# Sequence Changes in a Nanobody Against a Fido Domain-Containing Protein

The target is a Fido domain-containing protein from Bacteria candidate phyla, possibly a single domain of it, and the binder is a nanobody. Residues are numbered sequentially along each chain.

Target sequence: MQFITVDEVKRVAFVLAQKQLVGDEPIPSFESRYAGKLENCLAQSAVTYAKRSLYPTLIDKASIIFYLMIKNHPFLNGNKRIAVTSLMLLMYKNNHWLKVDPRNFYEFAVWIASSPAKLQKEVVEAIKSFIKIHLIKRT

Starting nanobody, the first incumbent: DVQLQASGGGSVQAGGSLRLSCVASQNIEGFLLLGWYRQVPGSQRERVALIPSSASLAAGSVEGRFTISRDNAKNSIYLQMNNLKPEDSAVYYCRASSSDSYWGQGTQVTVSS

Folding the sequences together gives this model.
Amino acid sequence: MQFITVDEVKRVAFVLAQKQLVGDEPIPSFESRYAGKLENCLAQSAVTYAKRSLYPTLIDKASIIFYLMIKNHPFLNGNKRIAVTSLMLLMYKNNHWLKVDPRNFYEFAVWIASSPAKLQKEVVEAIKSFIKIHLIKRT
Amino acid sequence: DVQLQASGGGSVQAGGSLRLSCVASQNIEGFLLLGWYRQVPGSQRERVALIPSSASLAAGSVEGRFTISRDNAKNSIYLQMNNLKPEDSAVYYCRASSSDSYWGQGTQVTVSS
Repeated sequence: MQFITVDEVKRVAFVLAQKQLVGDEPIPSFESRYAGKLENCLAQSAVTYAKRSLYPTLIDKASIIFYLMIKNHPFLNGNKRIAVTSLMLLMYKNNHWLKVDPRNFYEFAVWIASSPAKLQKEVVEAIKSFIKIHLIKRT
Repeated sequence: DVQLQASGGGSVQAGGSLRLSCVASQNIEGFLLLGWYRQVPGSQRERVALIPSSASLAAGSVEGRFTISRDNAKNSIYLQMNNLKPEDSAVYYCRASSSDSYWGQGTQVTVSS
């Protein structure tokens, strides 16, 4: 299982979000982001409790990263777009792809952003189901 | 191919409530996203509320006054609209999407002061 790094988000996912997903507002520079927040979002996928991974599978890790990148706002703007491209990159690195209309994918991210924070468990489960439905093997 | 029938619109005084309904001709569990949008003449269609078919959440309204819900057994989605304001006057459209998008015909909501 391969992970996604802050540098990979900067070099690939951030650049793709600026180009591939059309939004109403431009995405500010990567350096304008809130310090440490992206790092914290990525680190949560490796958290253990009672010596066990809280997020053991690729889909578990992908789902919590996607949720946190949208809800915790590591960037000044473009958090939904960058979360979408980061999820695609994480799947790509693990020999998978998500077969989904980019506009519907973005609308799903909008729903996550509007969700109440107290419902994180339910929203993360919806993300897992979304990934399972759209996941395909690359080759 | 999929038909959506929107209803429940009408005229109401400010502060009132309406419940919009949308019935699909097919099982709504097969769609990725279900939602309500609204449009006033001369403006772009605006997203009001979304609910993924995989979610059991009954809330999710952007403004806190509107609540989207669904009933899979009736192939229906709903929009509960409370404390209505004149600014909420629009044609409301339901949407179901997956690889394609399907729209209802719209239902007019008119809020008078």

All structures and effects described here are computed by a structure prediction model from its view of the interface, and no experiment confirms any of them.

## 1. Round 1: R95H

Binding is evaluated computationally for R95H, in CDR3 of the nanobody, and the mutation is predicted to hurt it. In the incumbent, Arg95 hydrogen-bonds to Asn104 of the target. The model does not place His95 with confidence, so its new contacts cannot be read. A plausible reason is that the shorter histidine serves Asn104 less well than the long, charged arginine. Arg95 stays.

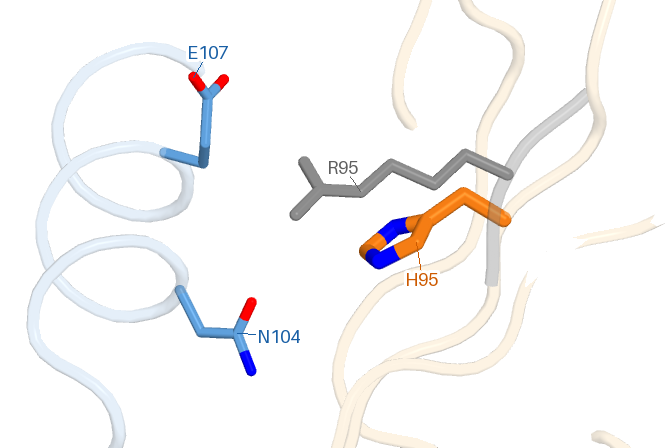
Close-up of R95H near target residues Asn104 and Glu107, with the old side chain in gray, the new one in orange and the target's residues in blue. The close-ups each come from a single predicted structure, whose polar contacts are dashed; the text counts only contacts that most of the models share.

## 2. Round 2: S54D

The model suggests that S54D, in CDR2, hinders recognition of the target. The incumbent's Ser54 is a small, neutral side chain resting against the target's Ser129. Asp54 has no reliably modelled position, so the contacts do not explain the loss. One possibility is that the added negative charge finds no positive partner here. The incumbent is unchanged.

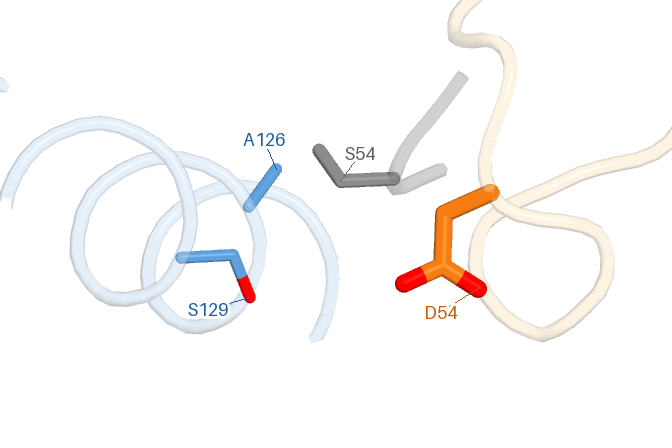
Close-up of S54D, with target residues Ala126 and Ser129.

## 3. Round 3: L57F

The interaction between the target and the L57F variant is predicted to benefit. Position 57 lies in CDR2, where Leu57 packs against Trp111 and Glu122 of the target. Phe57 keeps both contacts and adds Leu119 and Val123, while the binder's Ser54 gains contact with Ala126. The larger aromatic side chain probably covers more of this largely hydrophobic patch. The L57F variant becomes the incumbent.

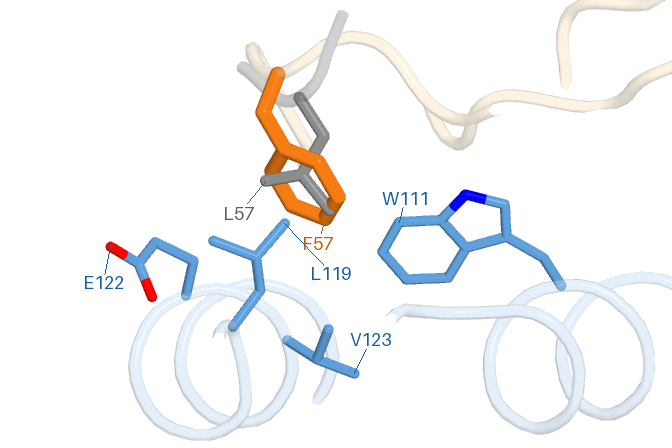
Close-up of L57F, with target residues Trp111, Leu119, Glu122 and Val123.

## 4. Round 4: R95H and S99R

If R95H and S99R go ahead together, both in CDR3, the incumbent is expected to be outperformed as a binder of the target. His95 gives up the hydrogen bond of Arg95 and only grazes Asn104. At position 99, Ser99 sits at the edge of contact with Asp101, whereas the side chain of Arg99 hydrogen-bonds to the backbone of Ile133.

The pose also shifts. Tyr37 of the binder now hydrogen-bonds to Glu107, and Phe57 reaches Ser114 and forms a backbone hydrogen bond to Trp111. In exchange, Leu33 loses Asn104 and Pro52 loses Phe108. R95H alone loses in Round 1, though before L57F is present, so the long, polar Arg99 may be what helps; S99R is never tested by itself. The double mutant is the new incumbent.

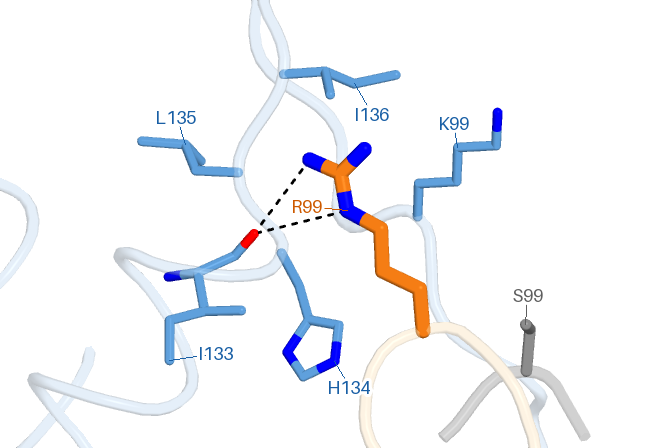
Close-up of S99R, with target residues Lys99, Ile133, His134, Leu135 and Ile136.

## 5. Round 5: F57L

Binding is evaluated in the model for F57L, which returns CDR2 position 57 to its original leucine, and the change is predicted to hurt. In the incumbent, Phe57 packs against Trp111, Ser114, Ser115, Pro116 and Leu119 of the target. Leu57 keeps only Leu119. Contacts elsewhere go too, including the hydrogen bond from Arg99 to Ile133. The smaller, non-aromatic side chain probably fills this surface less well. Phe57 is retained.

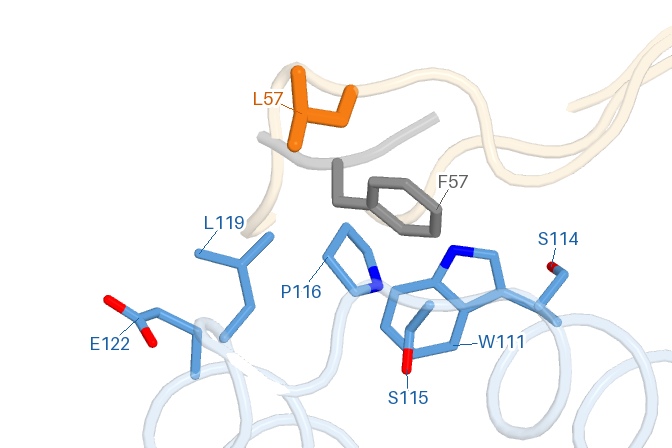
Close-up of F57L, with target residues Trp111, Ser114, Ser115, Pro116, Leu119 and Glu122.

## 6. Round 6: A55T

The model suggests that A55T, in CDR2, hinders recognition of the target. Ala55 packs against the target's Trp111, and Thr55 still does so, but the binder's nearby Ala59 loses its own contact with that tryptophan. The bulkier, more polar threonine may crowd a place that suits a small side chain. The incumbent keeps Ala55.

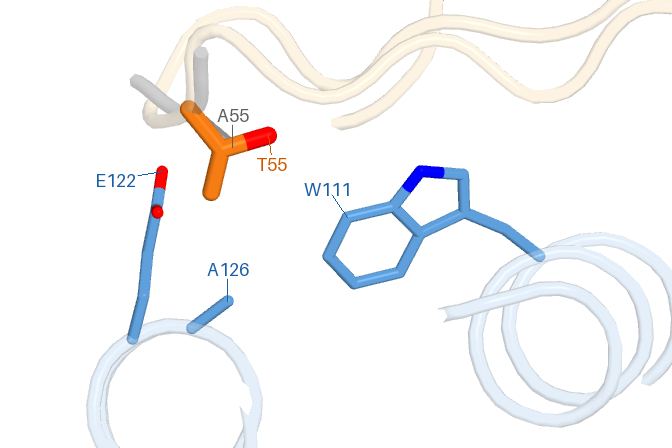
Close-up of A55T, with target residues Trp111, Glu122 and Ala126.

## 7. Round 7: S56T and S98N

The interaction between the target and the variant carrying S56T in CDR2 and S98N in CDR3 is predicted to suffer badly. Ser56 hydrogen-bonds to Glu122 of the target through both its side chain and its backbone, and Thr56 holds no steady contact. Asn98 keeps the backbone hydrogen bond that Ser98 makes to His134. Tyr37 also loses its hydrogen bond to Glu107. The lost contacts at position 56 may weigh most, but the pair leaves the two effects unseparated. Neither mutation is carried forward.

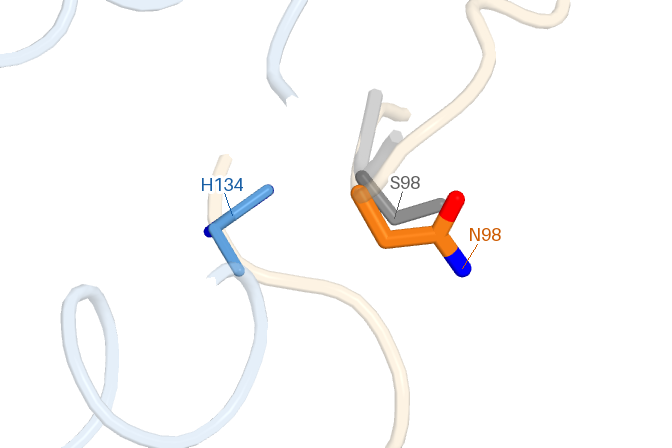
Close-up of S98N, with target residue His134.

## 8. Round 8: L33F and L50V

If L33F in CDR1 and L50V in CDR2 go ahead together, the incumbent is expected to remain by far the better binder of the target. Its Leu33 packs against Glu107, and its Leu50 against Val110 and Trp111. Neither replacement is placed confidently, so the new contacts are unknown. One side chain grows as the other shrinks, which may upset the hydrophobic fit, but neither can be blamed alone. Both leucines stay.

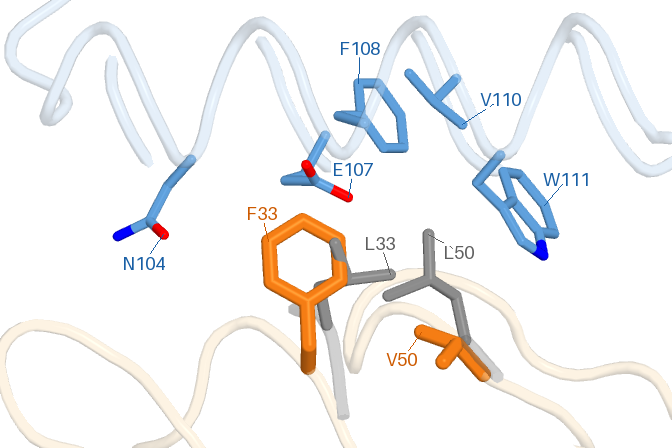
Close-up of L33F and L50V, with target residues Asn104, Glu107, Phe108, Val110 and Trp111.

## 9. Round 9: F57V and S97Y

Binding is evaluated in the model for F57V in CDR2 with S97Y in CDR3, and the pair is predicted to hurt it. Val57 loses every steady contact that Phe57 makes with the target. Tyr97, by contrast, keeps the Asn104 contact of Ser97, packs against Phe130 and hydrogen-bonds to His134. The pose shifts, and Tyr37 loses its hydrogen bond to Glu107. Valine is probably too small to replace phenylalanine here, though this pair does not isolate it. The incumbent stands.

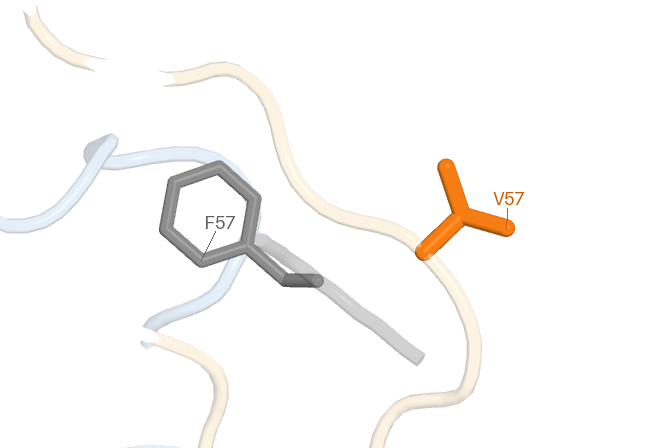
Close-up of F57V, with the old binder laid onto the new pose and no target residue close enough to be drawn.

## 10. Round 10: S97Y

The model suggests that S97Y, now without F57V, hinders recognition of the target. Tyr97 again gains contacts within CDR3's reach, packing against Asn104, Phe130 and His134 and hydrogen-bonding to His134. Meanwhile Phe57, over in CDR2, loses its backbone hydrogen bond to Trp111 and its packing on Ser114. The bulk of tyrosine may cost more at the phenylalanine site than it earns locally. Ser97 remains.

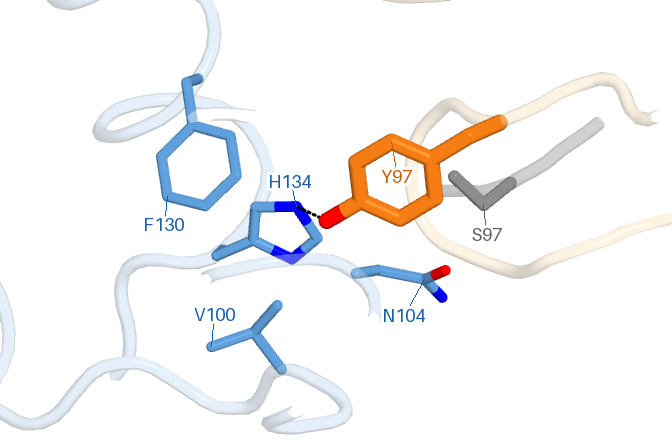
Close-up of S97Y, with target residues Val100, Asn104, Phe130 and His134.

## 11. Round 11: S56G and F57L

The interaction between the target and the S56G, F57L variant, altered at two neighboring CDR2 positions, is predicted to suffer badly. Gly56 has no side chain to hydrogen-bond with Glu122 and makes no steady contact. Leu57 packs against Trp111, Leu119 and Glu122 but loses Ser114, Ser115 and Pro116. F57L is already unfavorable alone in Round 5; how much S56G adds is not isolated. The incumbent is kept.

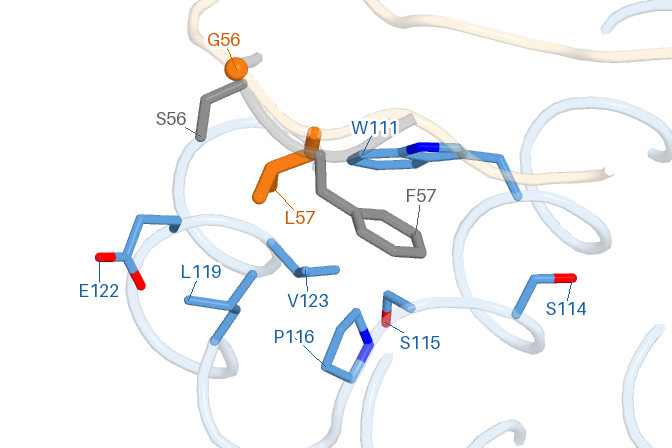
Close-up of F57L and S56G, with target residues Trp111, Ser114, Ser115, Pro116, Leu119, Glu122 and Val123.

## 12. Round 12: L33S and L50F

If L33S in CDR1 and L50F in CDR2 go ahead together, the incumbent is expected to remain by far the better binder of the target. This pair reverses the size changes of Round 8, shrinking position 33 and enlarging position 50. Again the model gives no trustworthy placement for either side chain, so the contacts offer no explanation. Losing a hydrophobic side chain at position 33 may contribute, but the effects are not separated. Leu33 and Leu50 stay.

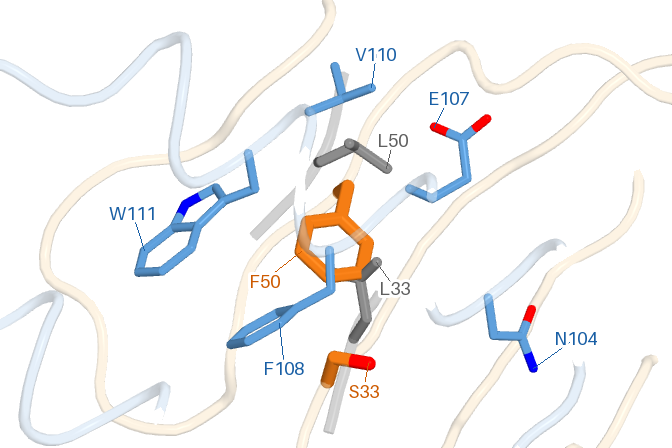
Close-up of L50F and L33S, with target residues Asn104, Glu107, Phe108, Val110 and Trp111.

## 13. Round 13: S101T

Binding is evaluated in the model for S101T, in CDR3, and the mutation is predicted to hurt it. Locally, this looks surprising: Ser101 is only marginally in contact with the target's Asn104, while Thr101 hydrogen-bonds to it. Elsewhere, however, Tyr37 loses its hydrogen bond to Glu107, Leu50 loses Val110 and Phe57 loses Ser114. The slightly larger threonine may disturb these contacts. Ser101 is retained.

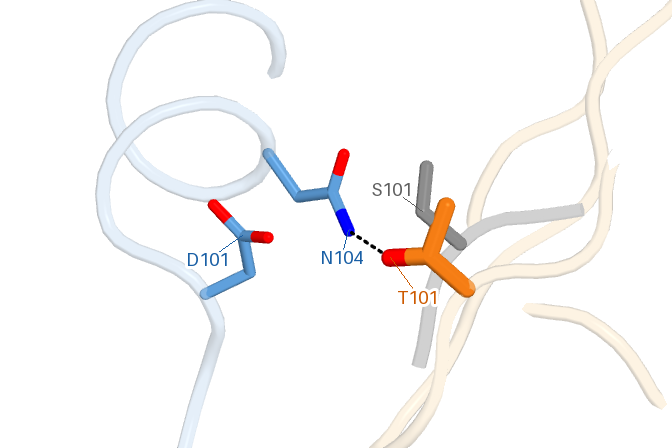
Close-up of S101T, with target residues Asp101 and Asn104.

## 14. Round 14: L32S

The model suggests that L32S, in CDR1, greatly enhances recognition of the target. Leu32 packs against Phe130 and His134. Ser32 keeps both contacts, adds Ile133 and hydrogen-bonds to His134, which a leucine side chain cannot do. Leu33 and Pro52 also gain contact with Phe108, and Arg99 reaches the backbone of Leu135. A small polar side chain probably suits the polar histidine better. The L32S variant becomes the incumbent.

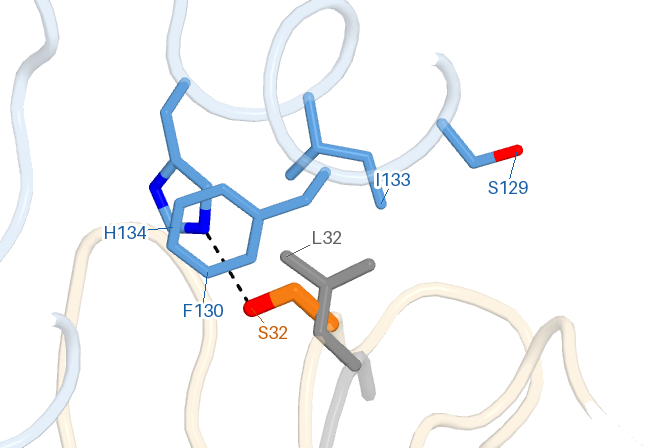
Close-up of L32S, with target residues Ser129, Phe130, Ile133 and His134.

## 15. Round 15: S56N

The interaction between the target and the S56N variant is predicted to be essentially unaffected. At this CDR2 position, the side chain of Ser56 hydrogen-bonds to Glu122 of the target. With Asn56, the hydrogen bond to Glu122 comes from the backbone instead. Keeping a polar link to this acidic residue may be why little changes. The incumbent keeps Ser56.

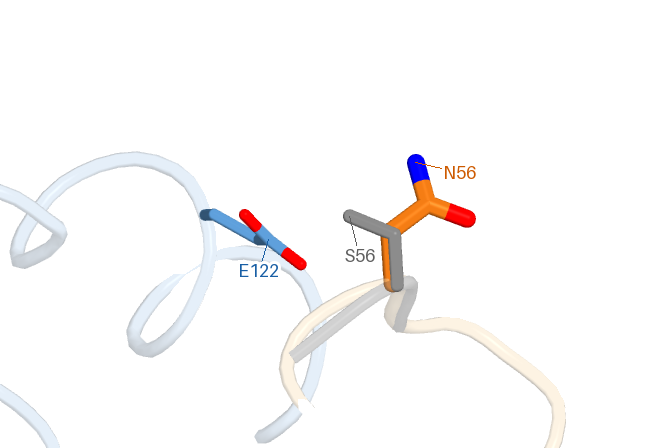
Close-up of S56N, with target residue Glu122.

## 16. Round 16: F57Y

If F57Y goes ahead in CDR2, the incumbent is expected to be roughly matched as a binder of the target. Tyr57 keeps the packing of Phe57 on Trp111, Ser114, Ser115, Pro116 and Leu119, and adds hydrogen bonds to Ser114 and, through its backbone, to Glu122. The shared aromatic ring probably preserves most of the interaction; why the extra hydrogen bonds bring no clear gain is not evident from the contacts. Phe57 stays.

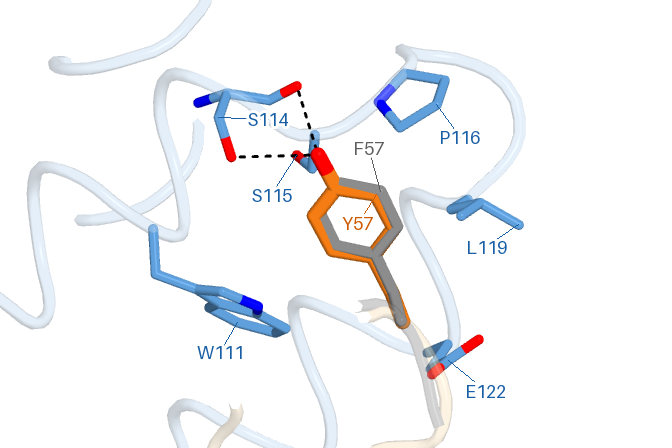
Close-up of F57Y, with target residues Trp111, Ser114, Ser115, Pro116, Leu119 and Glu122.

## The Final Incumbent

The best design overall is the Round 14 variant, which carries L32S, L57F, R95H and S99R and is predicted to bind far better than the starting nanobody.

Final nanobody sequence: DVQLQASGGGSVQAGGSLRLSCVASQNIEGFSLLGWYRQVPGSQRERVALIPSSASFAAGSVEGRFTISRDNAKNSIYLQMNNLKPEDSAVYYCHASSRDSYWGQGTQVTVSS

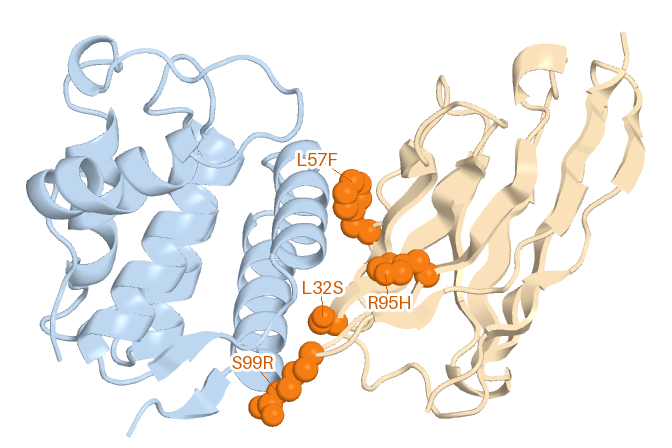
The whole final complex, with the target in pale blue, the binder in pale orange and the side chains that differ from the start as orange spheres.

## What This Target Wants from a Binder

The predictions favor an aromatic side chain at binder position 57, set against the target's Trp111 and the stretch from Ser114 to Leu119. Phenylalanine and tyrosine perform alike, leucine falls short, and valine fails in the one pair that includes it. At position 32, beside His134, a small polar serine is strongly preferred to leucine.

At position 56, serine or asparagine keeps a hydrogen bond to Glu122. Threonine and glycine lose it, though each is tested only alongside another mutation. Leucine is the safer choice at positions 33 and 50, with the same reservation. Small residues are favored at positions 54, 55, 97 and 101, where S54D, A55T, S97Y and S101T are each unfavorable alone.

Arginine at position 99 offers hydrogen bonds to the target's backbone at Ile133 and Leu135, but its benefit is seen only together with His95. Tyr37 and Arg47, never varied, both engage Glu107, Arg47 through a salt bridge, and seem worth keeping.

The predictions also caution against judging a mutation by its local contacts alone: S97Y and S101T each gain a hydrogen bond, yet lose contacts elsewhere and are predicted to bind less well.